# Designing a minibinder against a DUF4222 domain-containing protein

The target is a DUF4222 domain-containing protein from Enterobacterales, and the sequence used here may be just one domain of it.

Target sequence: MEKKLTGSPASGFARPVIRKGDKWKDKRGCLVTVESYRFNRVTFYRDGYSSPCVQSDLRFLTEFQPVGEVKP

Starting binder, a helical protein of 89 residues: SMIDRLFDRMERILDKNGFLTKKSRRRFRALRAEIAEALSKGPSEKTKAEIVEALRSFVIDFAQPAVSASLVERTKNEIVAIAKELVNQ

Backbone model:
Amino acid sequence: MEKKLTGSPASGFARPVIRKGDKWKDKRGCLVTVESYRFNRVTFYRDGYSSPCVQSDLRFLTEFQPVGEVKP
Amino acid sequence: SMIDRLFDRMERILDKNGFLTKKSRRRFRALRAEIAEALSKGPSEKTKAEIVEALRSFVIDFAQPAVSASLVERTKNEIVAIAKELVNQ
Repeated sequence: MEKKLTGSPASGFARPVIRKGDKWKDKRGCLVTVESYRFNRVTFYRDGYSSPCVQSDLRFLTEFQPVGEVKP
Repeated sequence: SMIDRLFDRMERILDKNGFLTKKSRRRFRALRAEIAEALSKGPSEKTKAEIVEALRSFVIDFAQPAVSASLVERTKNEIVAIAKELVNQ
């Protein structure tokens, strides 16, 4: 059955898009900002810290979720 | 090509040593394709280091529970050695 998949597979159905500059939050709600995503590895900064962190994309996706609504 | 032979050797080691499932083989092959693209563009020293770390991390991340710690360490060392050869092609 050929439906809306011809339009575009939504990124939320396969896995979230990880992009430089995007905000994510850990399970405690603490924010991080993605610096780069390359070779299956995510480099990011925790808010308030100058040293980068690096994790595999798989581990990153288990520990963080995208900020679904960046509202005050 | 020499790059293809080095990647084939890595995949053979990972497969023999119990690191490749259907999912991790697909992820390795995607990683291989991204690395090959980066290598074709004359990678910077930073990019070369990132490639070596990505391949090292692959071994750690996809070690199946039954694989002994000593086999993980040996596999990691073998893959890293090939990765260093790869980035200097």

The target's site includes a loop (S11, F13, R15, P16), two strands and the turn between them (Y37 to R41), and a stretch running from a strand into a helix (S56 to R59). It mixes arginines with hydrophobic side chains, and the starting binder meets it with helices 2 and 3.

All structures and effects on binding here are computed, so they are plausible estimates and not measurements. Each variant is built on, and compared with, the best design so far, called the template. Mutations are always in the binder.

## K23I+S57D

Binder K23, in helix 2, has no steady target contact, while S57, in helix 3, hydrogen-bonds to target R41. What happens when they become isoleucine and aspartate?

The variant is predicted to bind more tightly and becomes the template. Binder D57 forms a salt bridge with target R41, while I23 makes no steady contact in this model. Elsewhere, binder E34 settles against target R38 and binder D61 hydrogen-bonds to target S56, though binder R27 leaves target L58. Giving an arginine a negative partner is the likely benefit, but neither mutation is tested alone.

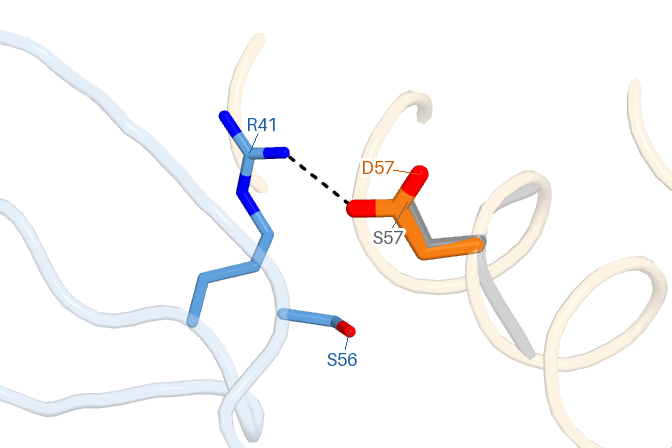
S57D near target R41 and S56, with the old side chain in gray, the new one in orange and target residues in blue. Only one of the repeated predictions is pictured each time, with dashes for its possible hydrogen bonds; the text goes by what most predictions agree on, which may be fewer bonds.

## V67Q

Binder V67 sits in a loop, without lasting contact with the target. Does a polar glutamine make a difference?

Predicted binding is about the same, and the template stays. Q67 finds no partner either.

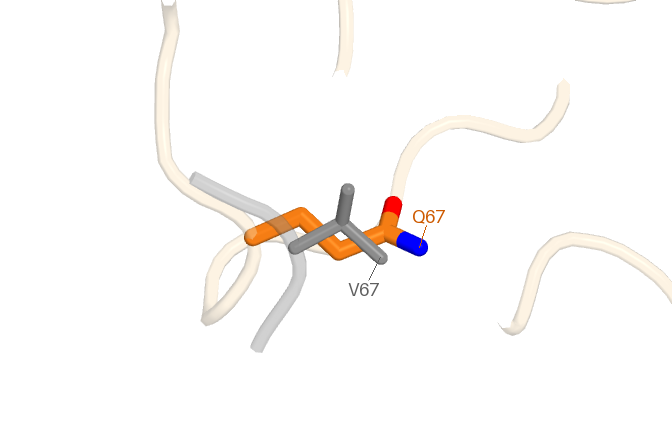
V67Q, with no target residue close enough to draw.

## E53N

Binder E53, in helix 3, only grazes target R41. How does a shorter, neutral asparagine fare?

The calculation shows no clear preference, so E53 remains. N53 also just brushes R41, and binder R56 now lies near that like-charged target residue. The charge of E53 apparently contributes little.

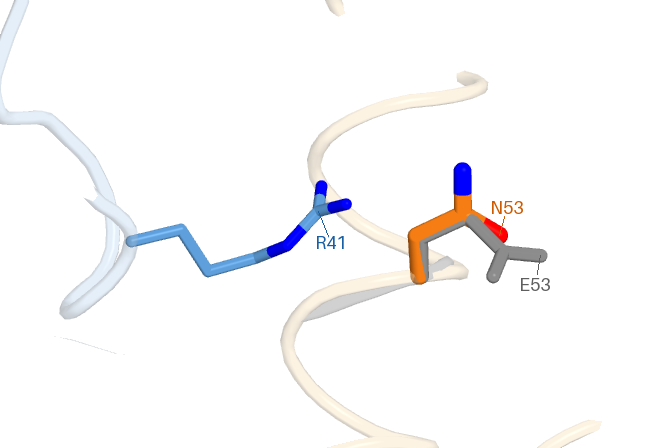
E53N beside target R41.

## A54G

Binder A54, in helix 3, rests against target F39. What follows from removing its methyl group?

The result is a predicted gain, and A54G joins the template. G54 makes only slight contact with target F39 and R41, but binder L31 now packs against target N40, and binder E53 against R41. Glycine usually destabilizes a helix, yet here it may let the target nestle closer to the surrounding residues.

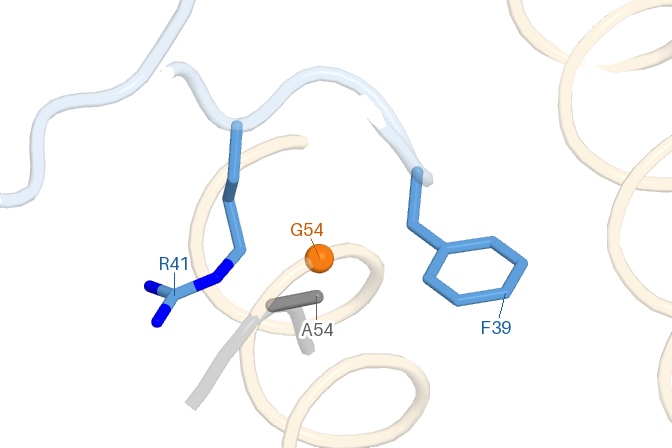
A54G with target F39 and R41.

## L71H

Binder L71, in helix 4, has no persistent target contact. Does histidine change the picture?

Expected affinity is essentially unchanged, and the template keeps L71. The histidine likewise stays out of the interface.

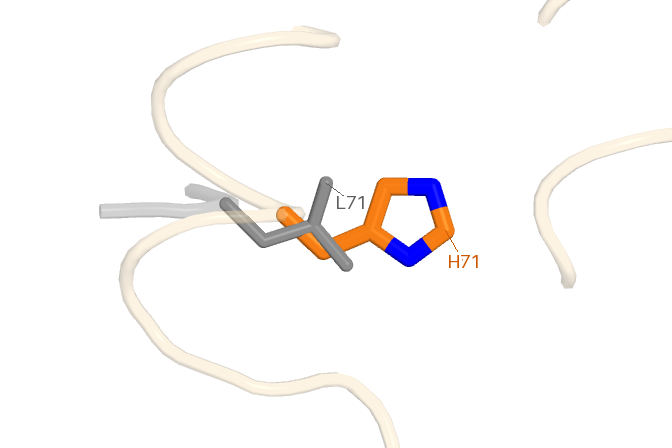
L71H, with no target residue near enough to show.

## E34D+T47Y

Binder E34, in helix 2, forms a salt bridge with target R15, packs against R38 and F39, and hydrogen-bonds to the F39 backbone. Binder T47, in helix 3, hydrogen-bonds to R38 and touches F39. What do a shorter acid and an aromatic ring do here?

The pair is predicted to bind more weakly and is dropped. D34 retains only the salt bridge. Y47 lies against target R38 and F39 without the hydrogen bond, and binder K46 comes near the like charge of R38. The lost hydrogen bonds probably matter, although either mutation could be responsible.

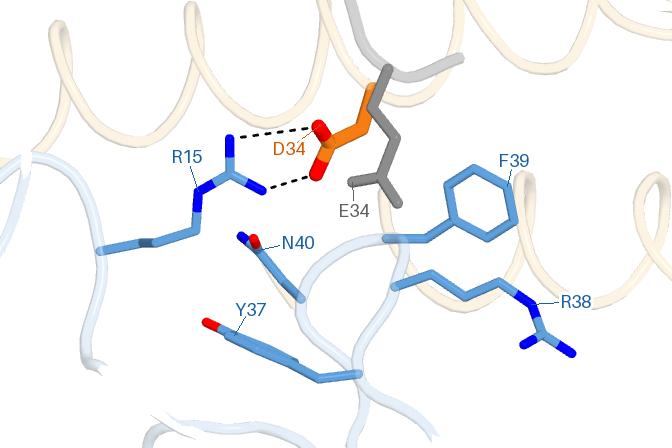
E34D among target R15, R38, F39 and N40.

## G54E

Binder G54 lightly touches target F39 and R41. What if a glutamate is placed next to that arginine?

It is expected to reduce affinity sharply, so glycine stays. E54 does form a salt bridge with R41 and packs against it and F39, and binder R27 regains target L58. However, binder E53 loses its packing on R41, and binder D57 and D61 lose their contacts with target S56. With glycine ahead of both alanine and glutamate, space seems to matter more here than charge.

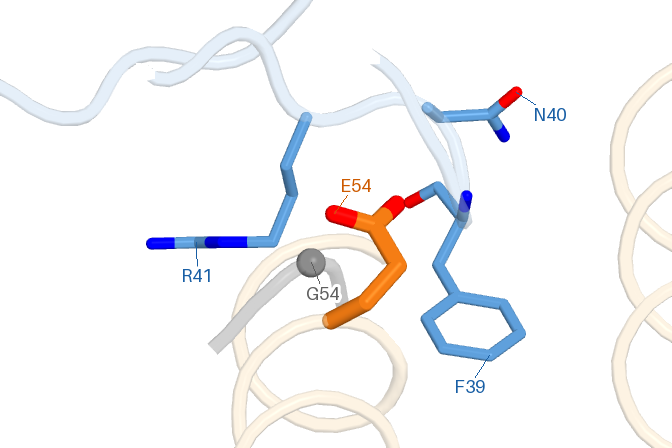
G54E with target F39, N40 and R41.

## E37D

Binder E37 belongs to helix 2 but makes no steady target contact. Does shortening it matter?

The prediction is neutral, and the mutation is not kept. D37 preserves the charge and is equally uninvolved with the target.

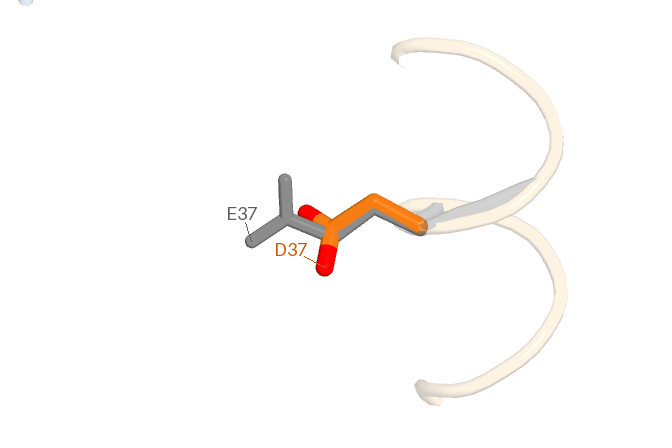
E37D, with no target residue within drawing range.

## S68T

Binder S68 is a loop residue with no stable target partner. What does threonine's extra methyl group do?

Predicted binding holds about level, leaving the template as it is. T68 picks up no steady contact.

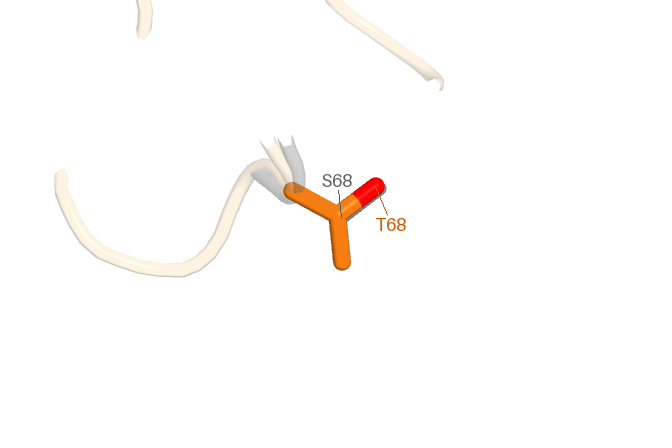
S68T, with no target residue close enough to appear.

## I51F

Binder I51, in helix 3, packs against target F39. How does an aromatic side chain compare?

The calculation disfavors it, and I51 is retained. F51 still packs against F39, so the contacts alone do not explain the loss. The larger, flatter ring may fit the available space less well.

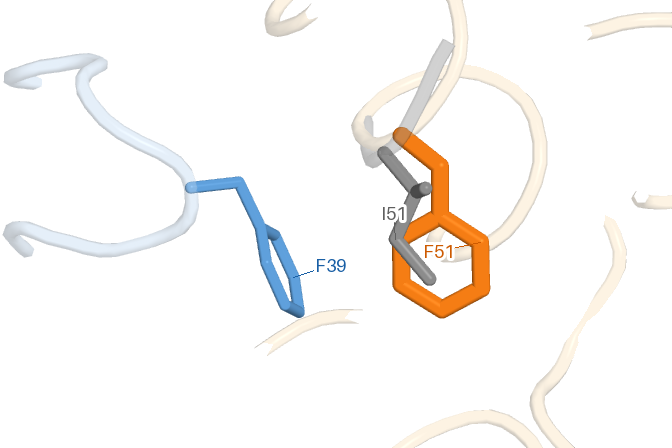
I51F next to target F39.

## E53A+P65A

Binder E53 now lies against target R41, while P65 sits in a loop with no steady target contact. What happens if both become alanine?

The variant is predicted to bind about as well as the template, which stands. A53 still touches R41, and A65 has no partner. Binder D57 adds packing against R41, and binder R56 again approaches that positive charge. As with E53N, position 53 appears not to need an acid.

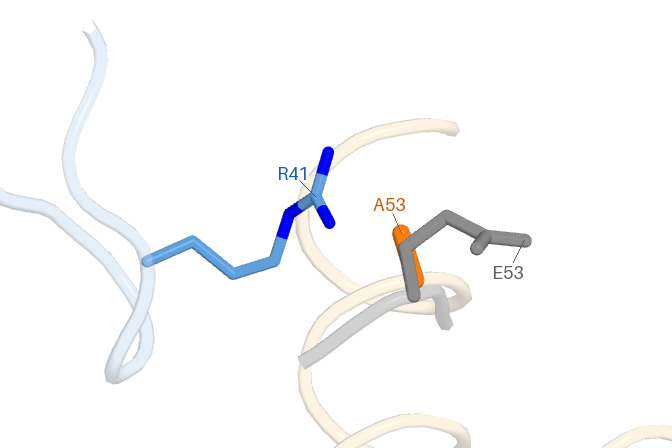
E53A beside target R41.

## R27Y+T47I

Binder R27, in helix 2, hydrogen-bonds to target N40 and forms a salt bridge with target D57. Binder T47 hydrogen-bonds to target R38 and touches F39. How do tyrosine and isoleucine serve in their place?

The pair brings a large predicted loss and is set aside. The complex cannot be modelled with confidence, so no new contacts can be trusted. Tyrosine lacks arginine's charge and isoleucine lacks threonine's hydroxyl, and either loss could contribute.

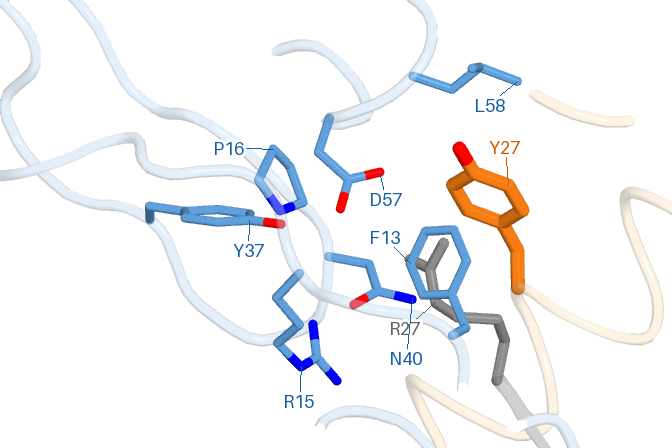
R27Y with target F13, R15, N40, D57 and L58.

## R26Y+E34H

Binder R26, in helix 2, skims target S11 and F13, while binder E34 engages target R15, R38 and F39. What is the effect of putting rings at both positions?

The variant is predicted to bind much worse and is not carried forward. Y26 has no steady contact, H34 only brushes F39, and binder D57 no longer packs against target S56. Losing the glutamate's salt bridge and backbone hydrogen bond is a plausible cause, though R26Y may share responsibility.

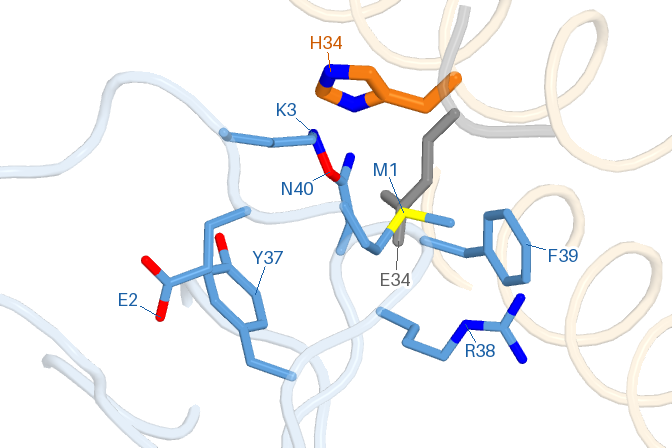
E34H near target Y37, R38, F39 and N40.

## E34D+E53Q

Binder E34 reaches target R15, R38 and F39, and binder E53 leans on target R41. What if the first is shortened and the second neutralized?

This is expected to reduce affinity, so the template is unchanged. Q53 still packs against R41, but D34 keeps only a faint contact with F39. Since position 53 tolerates other substitutions, E34D is the likelier cause: aspartate may be too short to make glutamate's contacts.

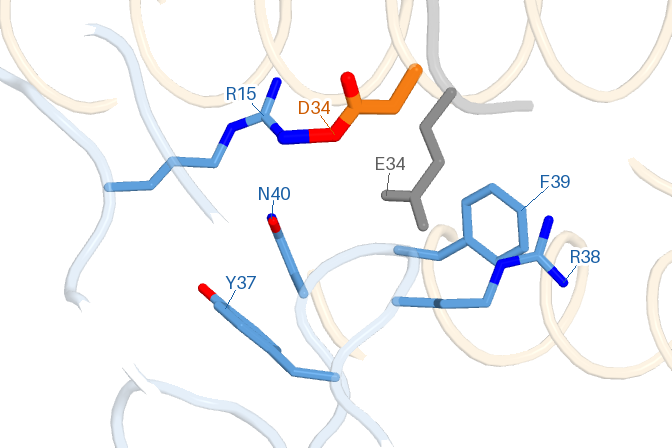
E34D with target R15, Y37, R38, F39 and N40.

## R27Y+D61E

Binder R27 pairs with target N40 and D57. Binder D61, in helix 3, hydrogen-bonds to target S56 and packs against L58. How does tyrosine at 27 fare alongside a longer acid at 61?

The calculation strongly disfavors the combination, and it is discarded. Y27 rests against target L58 but gives up both polar contacts. E61 keeps the hydrogen bond and packs against S56 instead of L58, while binder D57 loses its packing on S56. Both variants containing R27Y show large predicted losses, which suggests the arginine matters, although it is never changed alone.

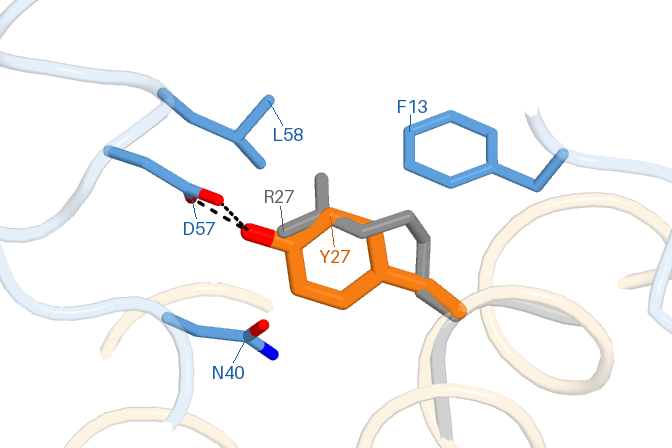
R27Y with target F13, N40, D57 and L58.

## E34L

Binder E34 combines a salt bridge to target R15 with packing against R38 and F39 and a hydrogen bond to the F39 backbone. What does a hydrophobic leucine do on its own?

It is predicted to bind far more weakly, and E34 stays. L34 makes only glancing contact with target F39 and N40. Together with the aspartate and histidine variants, this suggests that position 34 needs both glutamate's charge and its reach.

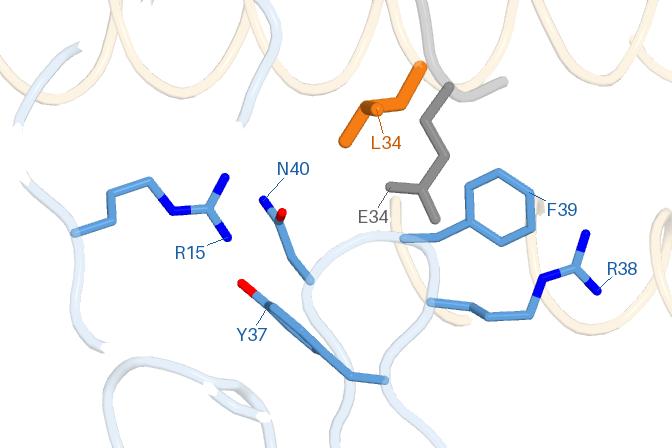
E34L among target R15, R38, F39 and N40.

## The final design: K23I+A54G+S57D

The best design is predicted to bind far more tightly than the starting binder, and its interface is modelled with confidence.

Final sequence: SMIDRLFDRMERILDKNGFLTKISRRRFRALRAEIAEALSKGPSEKTKAEIVEGLRDFVIDFAQPAVSASLVERTKNEIVAIAKELVNQ

In this model, binder I23 packs against target F13, a contact not steadily present when the mutation first appears. Binder D57 forms salt bridges with target R41 and R59.

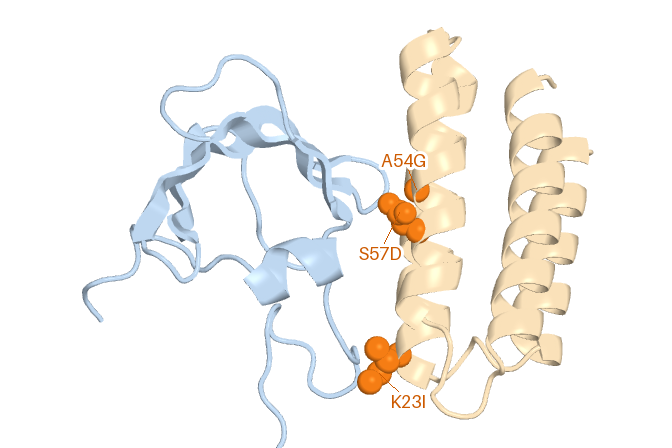
The whole final complex, with the target in pale blue, the binder in pale orange and the side chains that differ from the start as orange spheres.

## What this target wants from a binder

The predictions favor a snug cradle for target F39, formed by binder L31, I35, A38 and I51 with help from E34, T47 and E50. At binder position 51 they prefer isoleucine to phenylalanine, and at 54 they prefer glycine, apparently because it leaves room.

Around that cradle, they favor matching charges and hydrogen bonds. The clearest case is binder E34, which reaches both target R15 and the F39 backbone. Paired mutations also support an acid at binder position 57 for target R41 and R59, arginine at 27 for target N40 and D57, and threonine at 47 for target R38. Binder E50 pairs with target R38, D61 hydrogen-bonds to target S56, and F62 covers target L58, but their individual contributions are untested.

The calculations argue against shortening or neutralizing binder E34, adding bulk at 51 or 54, and trading the polar contacts at 27 and 47 for hydrophobic packing. The substitutions tried at binder positions 37, 53, 65, 67, 68 and 71 make little predicted difference.